Engineer: The target is a putative bacterial Fis-like DNA-binding protein: MTQNNLDSLNETKISLRENVAEVMRHYFASLKGEEPCNVYDFFLDEIEEPLLTVVMKYTRNNQSEAARILGVSRGTLRTMLKKFDML

The starting nanobody, numbered sequentially, is: QVQLVESGGALVQPGGSLRLSCAASGFTVGSARLRWYRQAPGKEREWVAGMKPYTPSASYEDSVKGRFTISRDDARNTVYLQMNSLKPEDTAVYYCNVSYRGSYWGQGTQVTVSS

Predicted starting complex, target first:
């Protein structure tokens, strides 16, 4: 069983999908009698923020380059960054 | 269980002010990611303002920056949106959203800005 970290830059041994599934199982097991609610939106937020954090670091905060790498418009990127208080 | 109840929406003239409230239960507002969204008729819902957990810092969509202020009151467990210098284009249903081990929405409160 694998930690939630990737073992290498190429991710050759542990798939992203397996890591997501393990995180999701842990999340559901950790609920304290609460009903899950809008889990899709919740986990998208949890994924988007670290993704943006890593990409912005990689580009040394170059928004145009980050938008290009992410495959989104610069306007869309700025809205995402503001939403996570990263501007 | 997380519950959110918005209030404060009203009909107001351009240039006026309103304060929206979102009363929360089932979690502490200081520990959650807090956001306001709005949806105008025939348009997609759009993000308006947000606060991260455990910090007083806030972020805003460009069209409302300087006019709107998001805040929270930990003692009342309530999130606020102070809206000043209201314009007709601010007319929308305003929604409180909380991200805390899930994503939770209030029912919305109508804000109408017209002569």
């Amino acid at each position: 069983m694998t930690q939630n970290n990737l073992d290498s830059l190429n991710e050759t041994k542990i798939s992203l999908r397996e890591n997501v599934a393990e995180v999701m199982r842990h999340y559901f097991a950790s609920l304290k009698g609460e009903e899950p609610c809008n889990v899709y939106d919740f986990f998208l937020d949890e994924i988007e923020e670290p993704l943006l954090t890593v990409v912005m670091k990689y580009t040394r905060n170059n928004q145009s380059e980050a938008a290009r790498i992410l495959g989104v418009s610069r306007g869309t990127l700025r809205t995402m960054l503001k939403k996570f208080d990263m501007l | 269980q997380v519950q959110l109840v918005e209030s404060g929406g009203a009909l107001v003239q351009p240039g006026g002010s309103l304060r929206l409230s979102c009363a929360a239960s089932g979690f502490t507002v200081g520990s959650a990611r807090l956001r306001w969204y709005r949806q105008a008729p025939g348009k997609e819902r759009e993000w308006v303002a947000g606060m991260k957990p455990y910090t007083p810092s806030a972020s805003y969509e460009d069209s409302v920056k300087g006019r709107f202020t998001i805040s929270r009151d930990d003692a009342r467990n309530t999130v606020y949106l102070q809206m000043n210098s209201l314009k007709p284009e601010d007319t929308a249903v305003y929604y409180c959203n909380v991200s805390y081990r899930g994503s939770y929405w209030g029912q919305g409160t109508q804000v109408t800005v017209s002569s």

Analyst: Every structure and effect on binding here is computed, not measured.

Engineer: What happens with arginine 101 to tyrosine, in the binder's CDR3?

Analyst: Predicted affinity is far lower. Arg101 hydrogen-bonds to the target's Ser30 and, through its backbone, Tyr27. The variant cannot be placed reliably, so the cause is unclear.

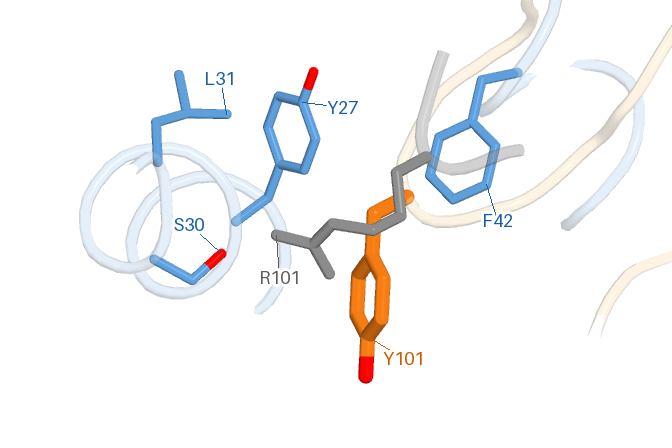
Arginine 101 to tyrosine near Tyr27 and Ser30, with the old side chain gray, the new orange and target residues blue. In every panel, a dashed line is a polar contact in that particular model; the description keeps to bonds found in a majority of the models.

Engineer: And arginine 33 to phenylalanine with arginine 35 to tyrosine, in CDR1?

Analyst: The pair is expected to reduce affinity. Arg33 forms a salt bridge with the target's Glu49, and Arg35 with Asp45. Losing both charges may hurt, but the variant's pose is uncertain.

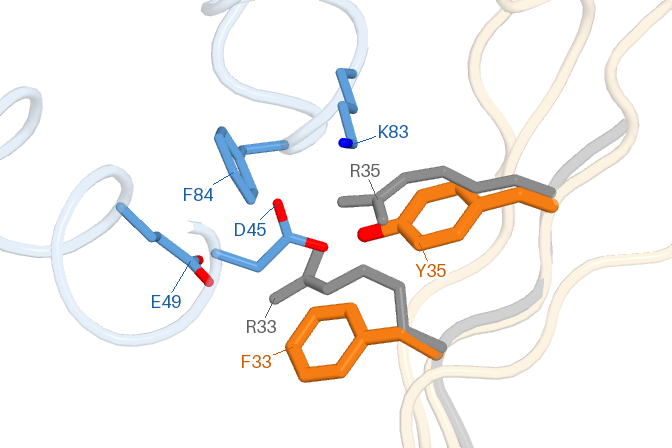
Arginine 33 to phenylalanine and arginine 35 to tyrosine, near target Asp45 and Glu49.

Engineer: What about serine 99 to lysine with serine 103 to threonine, in CDR3?

Analyst: That comes out far behind in the prediction. Ser99 only grazes the target's Phe42 and Asp45, while Ser103 makes backbone hydrogen bonds to Cys37 and Asn38. No dependable pose emerges, and neither swap can be singled out.

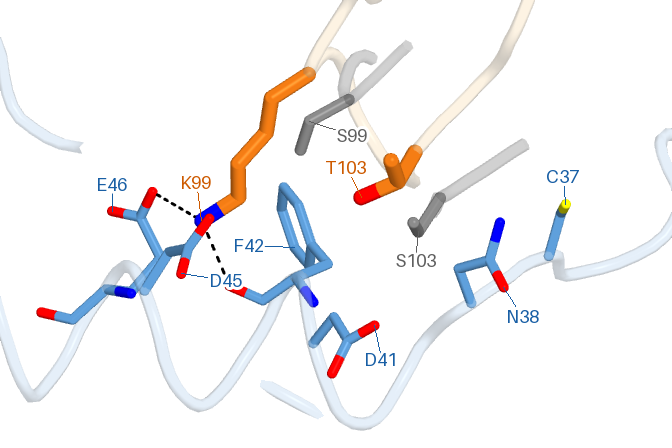
Serine 99 to lysine and serine 103 to threonine, near target Cys37, Asn38 and Phe42.

Engineer: Arginine 35 to tyrosine alone?

Analyst: Predicted affinity increases, making this the incumbent. A hydrogen bond replaces the salt bridge to the target's Asp45, and the ring rests against Asp45 and Lys83. A neutral ring may suit these oppositely charged neighbors. The binder's Arg33 also gains a salt bridge to Glu46, and its Tyr37 a hydrogen bond to Lys83.

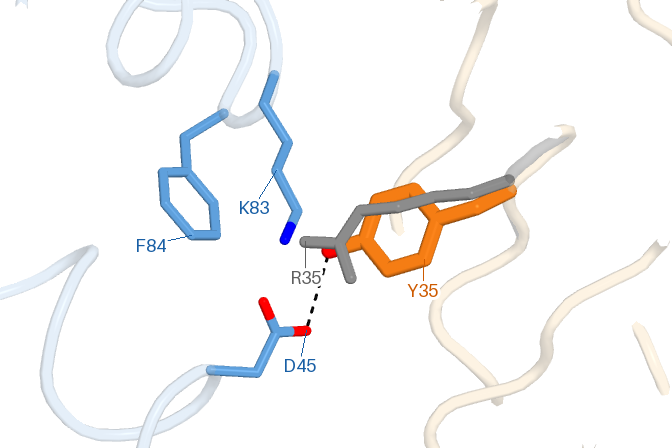
Arginine 35 to tyrosine, beside target Asp45 and Lys83.

Engineer: Next, arginine 33 to lysine with serine 57 to arginine, in CDR2?

Analyst: Together they are expected to enhance affinity, and both carry forward. Lys33 keeps the salt bridges to the target's Glu46 and Glu49 and adds Asp45; its compact charged tip may fit this acidic helix face better. Arg57 turns a hydrogen bond with Asp85 into a salt bridge. This step cannot divide the credit.

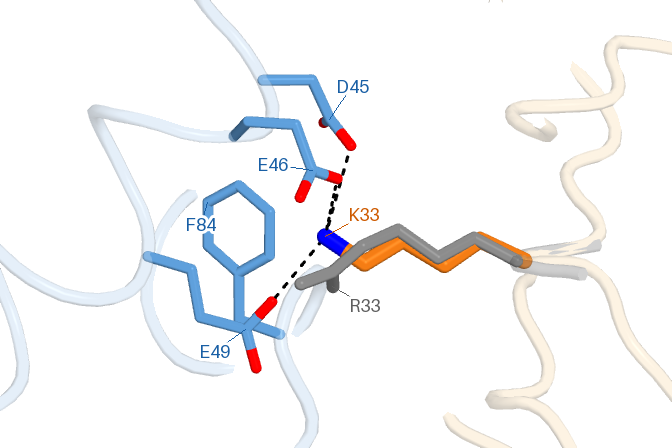
Arginine 33 to lysine, facing target Asp45, Glu46 and Glu49.

Engineer: How does serine 103 to leucine fare?

Analyst: Predicted affinity is essentially unchanged, so serine stays. Either residue lies against the target's Asp41 and Phe42 and bonds to Cys37 and Asn38 through its backbone, which probably explains the tolerance.

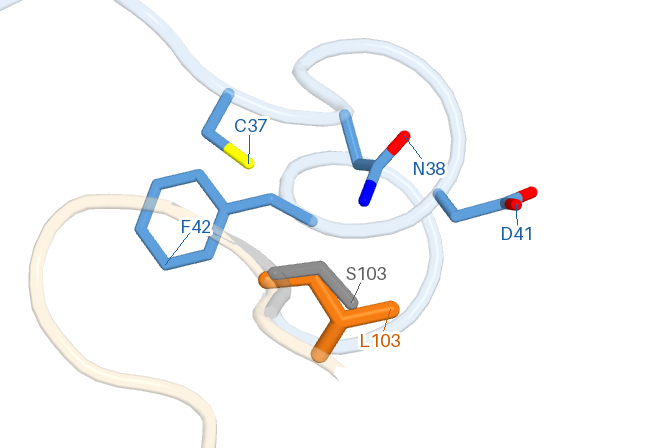
Serine 103 to leucine, near target Cys37, Asn38, Asp41 and Phe42.

Engineer: Tyrosine 35 to glutamate?

Analyst: Predicted affinity decreases sharply. The swap removes the ring between the target's Asp45 and Lys83. Repulsion from Asp45 is plausible, though there is no trustworthy pose to show it.

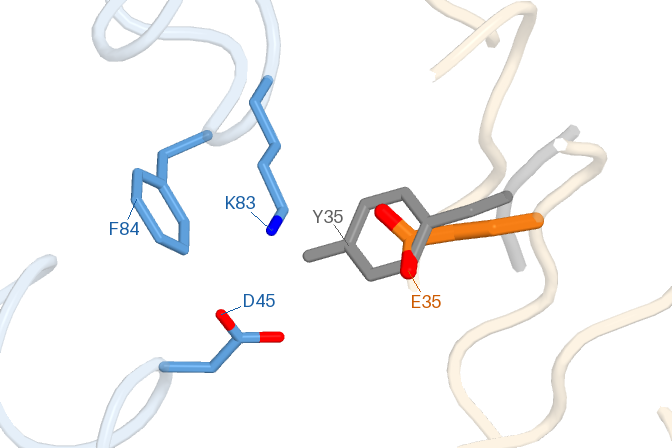
Tyrosine 35 to glutamate, near target Asp45 and Lys83.

Engineer: Lysine 33 to phenylalanine?

Analyst: It falls far behind the incumbent in the prediction. The salt bridges vanish, the ring merely brushes the target's Glu46 and Glu49, and the binder's Tyr35 loses hold of Asp45. This acidic cluster seems to need a positive partner.

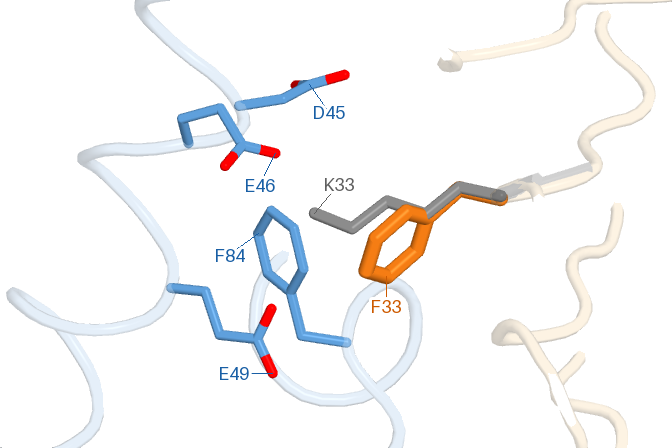
Lysine 33 to phenylalanine, facing target Asp45, Glu46 and Glu49.

Engineer: Suppose tyrosine 35 to phenylalanine accompanies arginine 101 to tyrosine?

Analyst: Predicted affinity is much lower. Lacking the hydroxyl, Phe35 keeps the target's Lys83 but loses Asp45, as does the binder's Lys33. Tyr101 gives up arginine's links to Ser30 and, in this incumbent, Glu34. The swap at 101 fared badly alone, so the hydroxyl's worth remains unsettled.

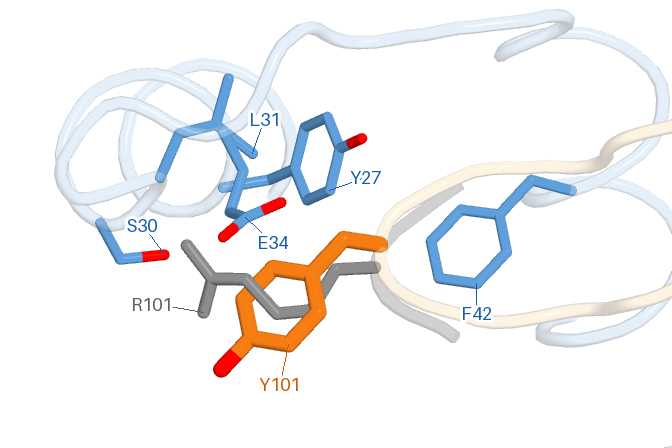
Arginine 101 to tyrosine, near target Tyr27, Ser30 and Glu34.

Engineer: Glycine 102 to alanine, in CDR3?

Analyst: That is expected to reduce affinity. Glycine skims the target's Cys37, whereas alanine presses against it, and contacts appear elsewhere. However, the binder's Arg101 loses its hydrogen bond to Ser30. The loop may need glycine's flexibility.

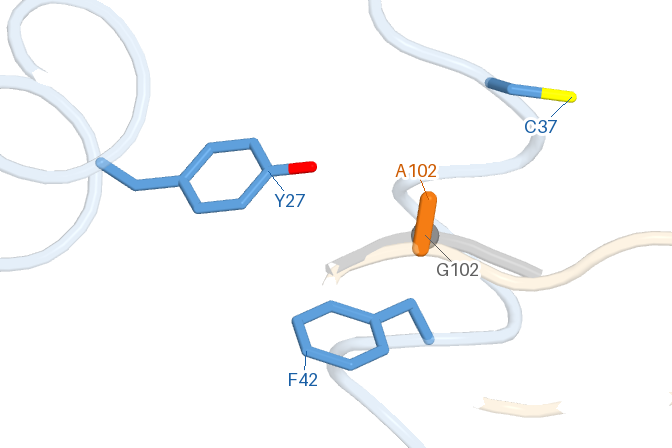
Glycine 102 to alanine, near target Tyr27, Cys37 and Phe42.

Engineer: Serine 59 to asparagine in CDR2, with tyrosine 104 to proline in CDR3?

Analyst: Predicted affinity drops steeply. Position 59 trades a hydrogen bond to the target's Lys82 backbone for contact with Asp85. Pro104 still touches Cys37, but the binder's Lys33 and Tyr35 both lose Asp45, suggesting a wider shift.

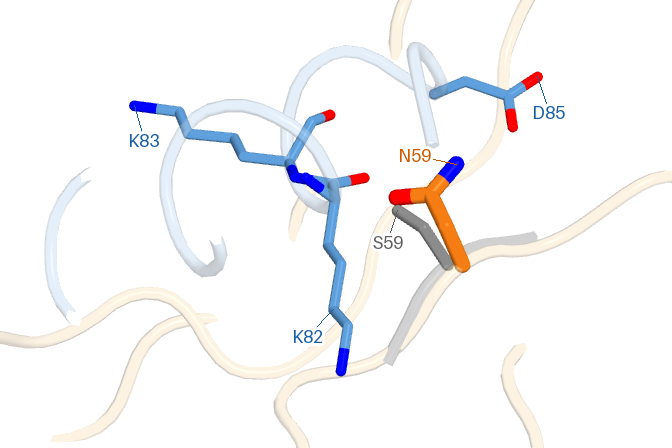
Serine 59 to asparagine, near target Lys82 and Asp85.

Engineer: And serine 59 to asparagine by itself?

Analyst: It comes out level in the prediction, so serine remains. The same trade of the target's Lys82 for Asp85 occurs. That implicates proline in the previous step, perhaps because its rigid backbone distorts CDR3.

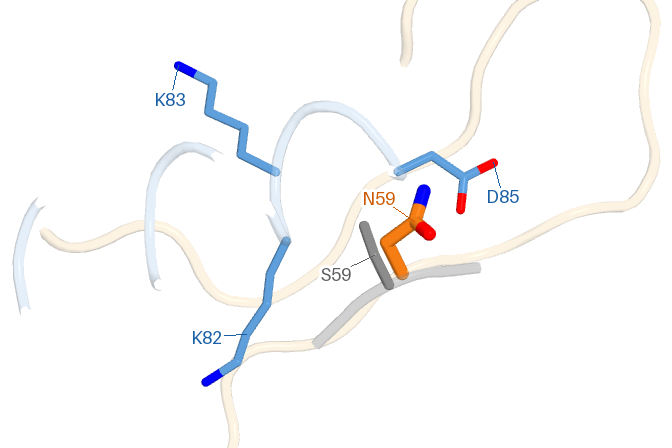
Serine 59 to asparagine alone, near target Lys82 and Asp85.

Engineer: What does serine 99 to methionine do?

Analyst: It comes out ahead in the prediction and becomes the incumbent. Serine hardly reaches the target's helix, while methionine settles against Asp41, Phe42 and Asp45. A long, flexible, nonpolar chain probably fills unused space.

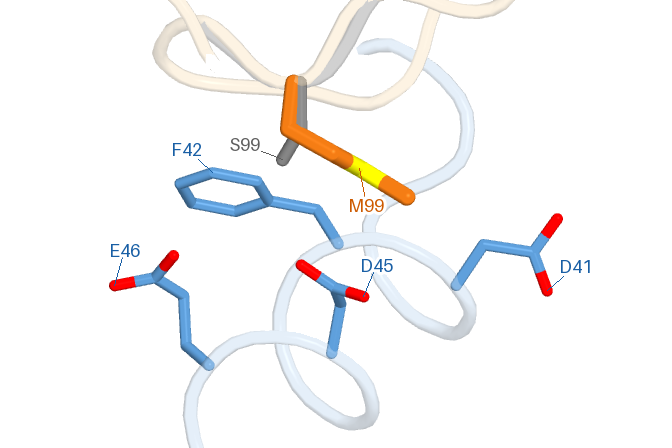
Serine 99 to methionine, beside target Asp41, Phe42 and Asp45.

Engineer: Serine 59 to aspartate?

Analyst: Predicted affinity is far lower, and the pose is unreliable. Similarly sized asparagine was tolerated without serine's bond to the target's Lys82, so the likelier problem is negative charge near Asp85.

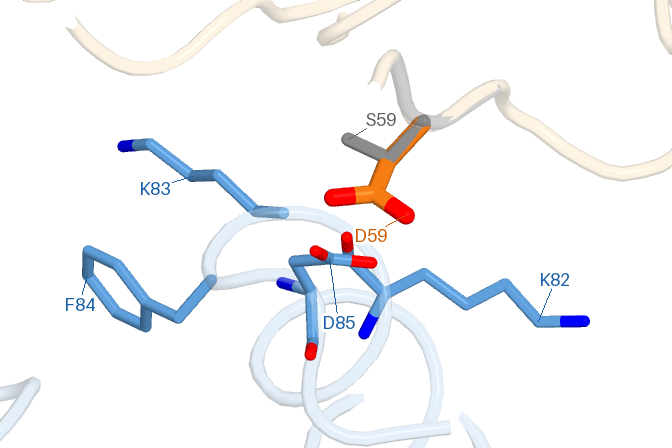
Serine 59 to aspartate, laid onto the earlier design's pose near target Lys82 and Asp85.

Engineer: What about lysine 33 to arginine with arginine 57 to serine?

Analyst: Predicted affinity decreases. Arg33 bridges only to the target's Glu49, giving up Asp45 and Glu46, and Ser57 returns to a hydrogen bond with Asp85. The earlier pair thus still appears useful alongside the binder's Met99.

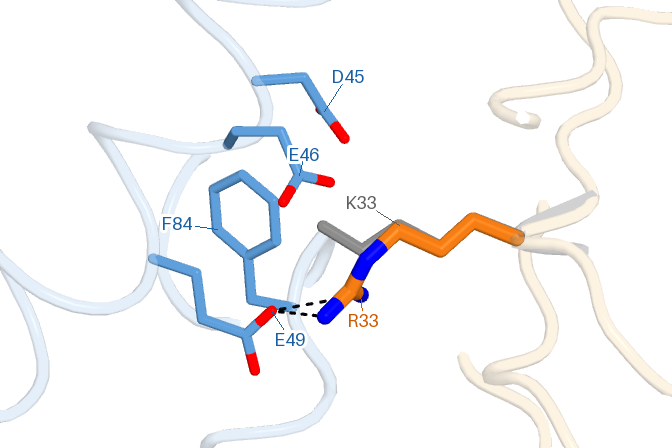
Lysine 33 to arginine, facing target Asp45, Glu46 and Glu49.

Engineer: Arginine 57 to asparagine?

Analyst: Predicted affinity holds about steady, and arginine is kept. Asparagine loses the salt bridge and scarcely meets the target's Asp85. That bridge looks dispensable, suggesting that the binder's Lys33 mattered more in the pair.

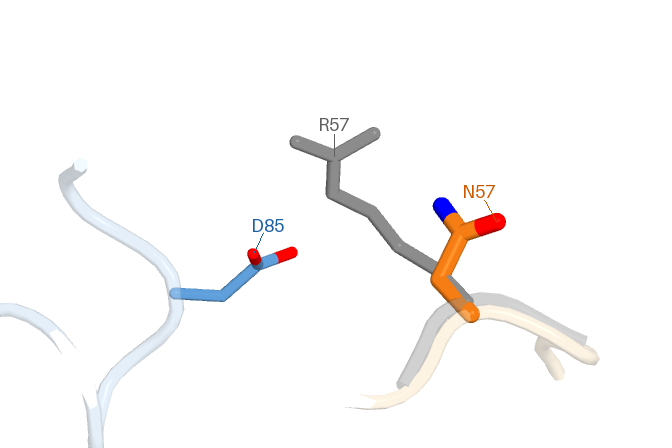
Arginine 57 to asparagine, beside target Asp85.

Engineer: Arginine 57 to proline with tyrosine 100 to leucine, in CDR3?

Analyst: This comes out behind in the prediction. Pro57 has little contact with the target's Asp85, but neither did asparagine, and either residue at 100 only grazes Phe42. The contacts don't explain the decline.

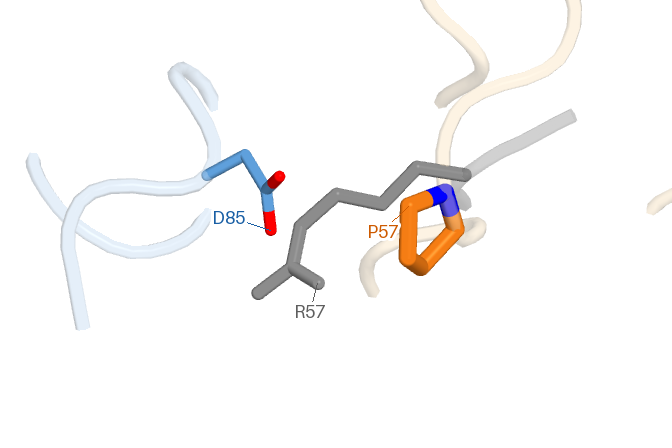
Arginine 57 to proline, beside target Asp85.

Engineer: Which design is best overall?

Analyst: The one carrying Lys33, Tyr35, Arg57 and Met99. Its predicted affinity is far higher than the start's, and its interface is modelled with confidence.

Its sequence is: QVQLVESGGALVQPGGSLRLSCAASGFTVGSAKLYWYRQAPGKEREWVAGMKPYTPRASYEDSVKGRFTISRDDARNTVYLQMNSLKPEDTAVYYCNVMYRGSYWGQGTQVTVSS

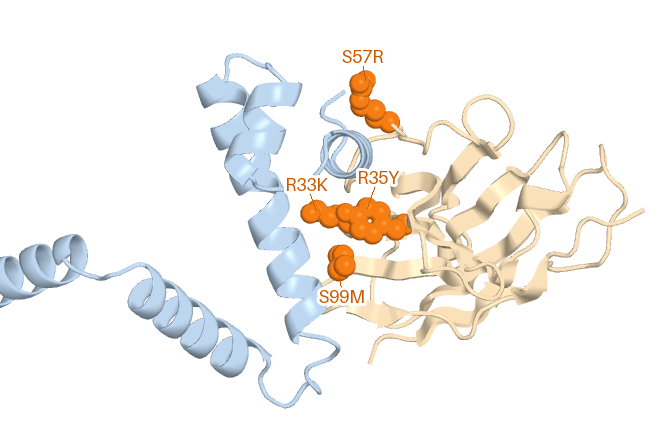
The final complex, with the target pale blue, the binder pale orange and side chains that differ from the start as orange spheres.

Engineer: What does this target want from a binder?

Analyst: The predictions favor a positive charge at binder position 33, preferably lysine, facing the target's Asp45, Glu46 and Glu49. They favor tyrosine at 35, between Asp45 and Lys83, and methionine at 99, against Phe42. In CDR3 they prefer Arg101 near Glu34, flexible Gly102, and a backbone at 103 that pairs with Cys37.

The binder's Trp47 and Asp62 meet the target's Lys82, and its Lys52 meets Glu49, though none was varied. Positions 57 and 59 accept asparagine, and 103 accepts leucine. The predictions argue against acids at 35 or 59, phenylalanine at 33, tyrosine at 101 and probably proline at 104.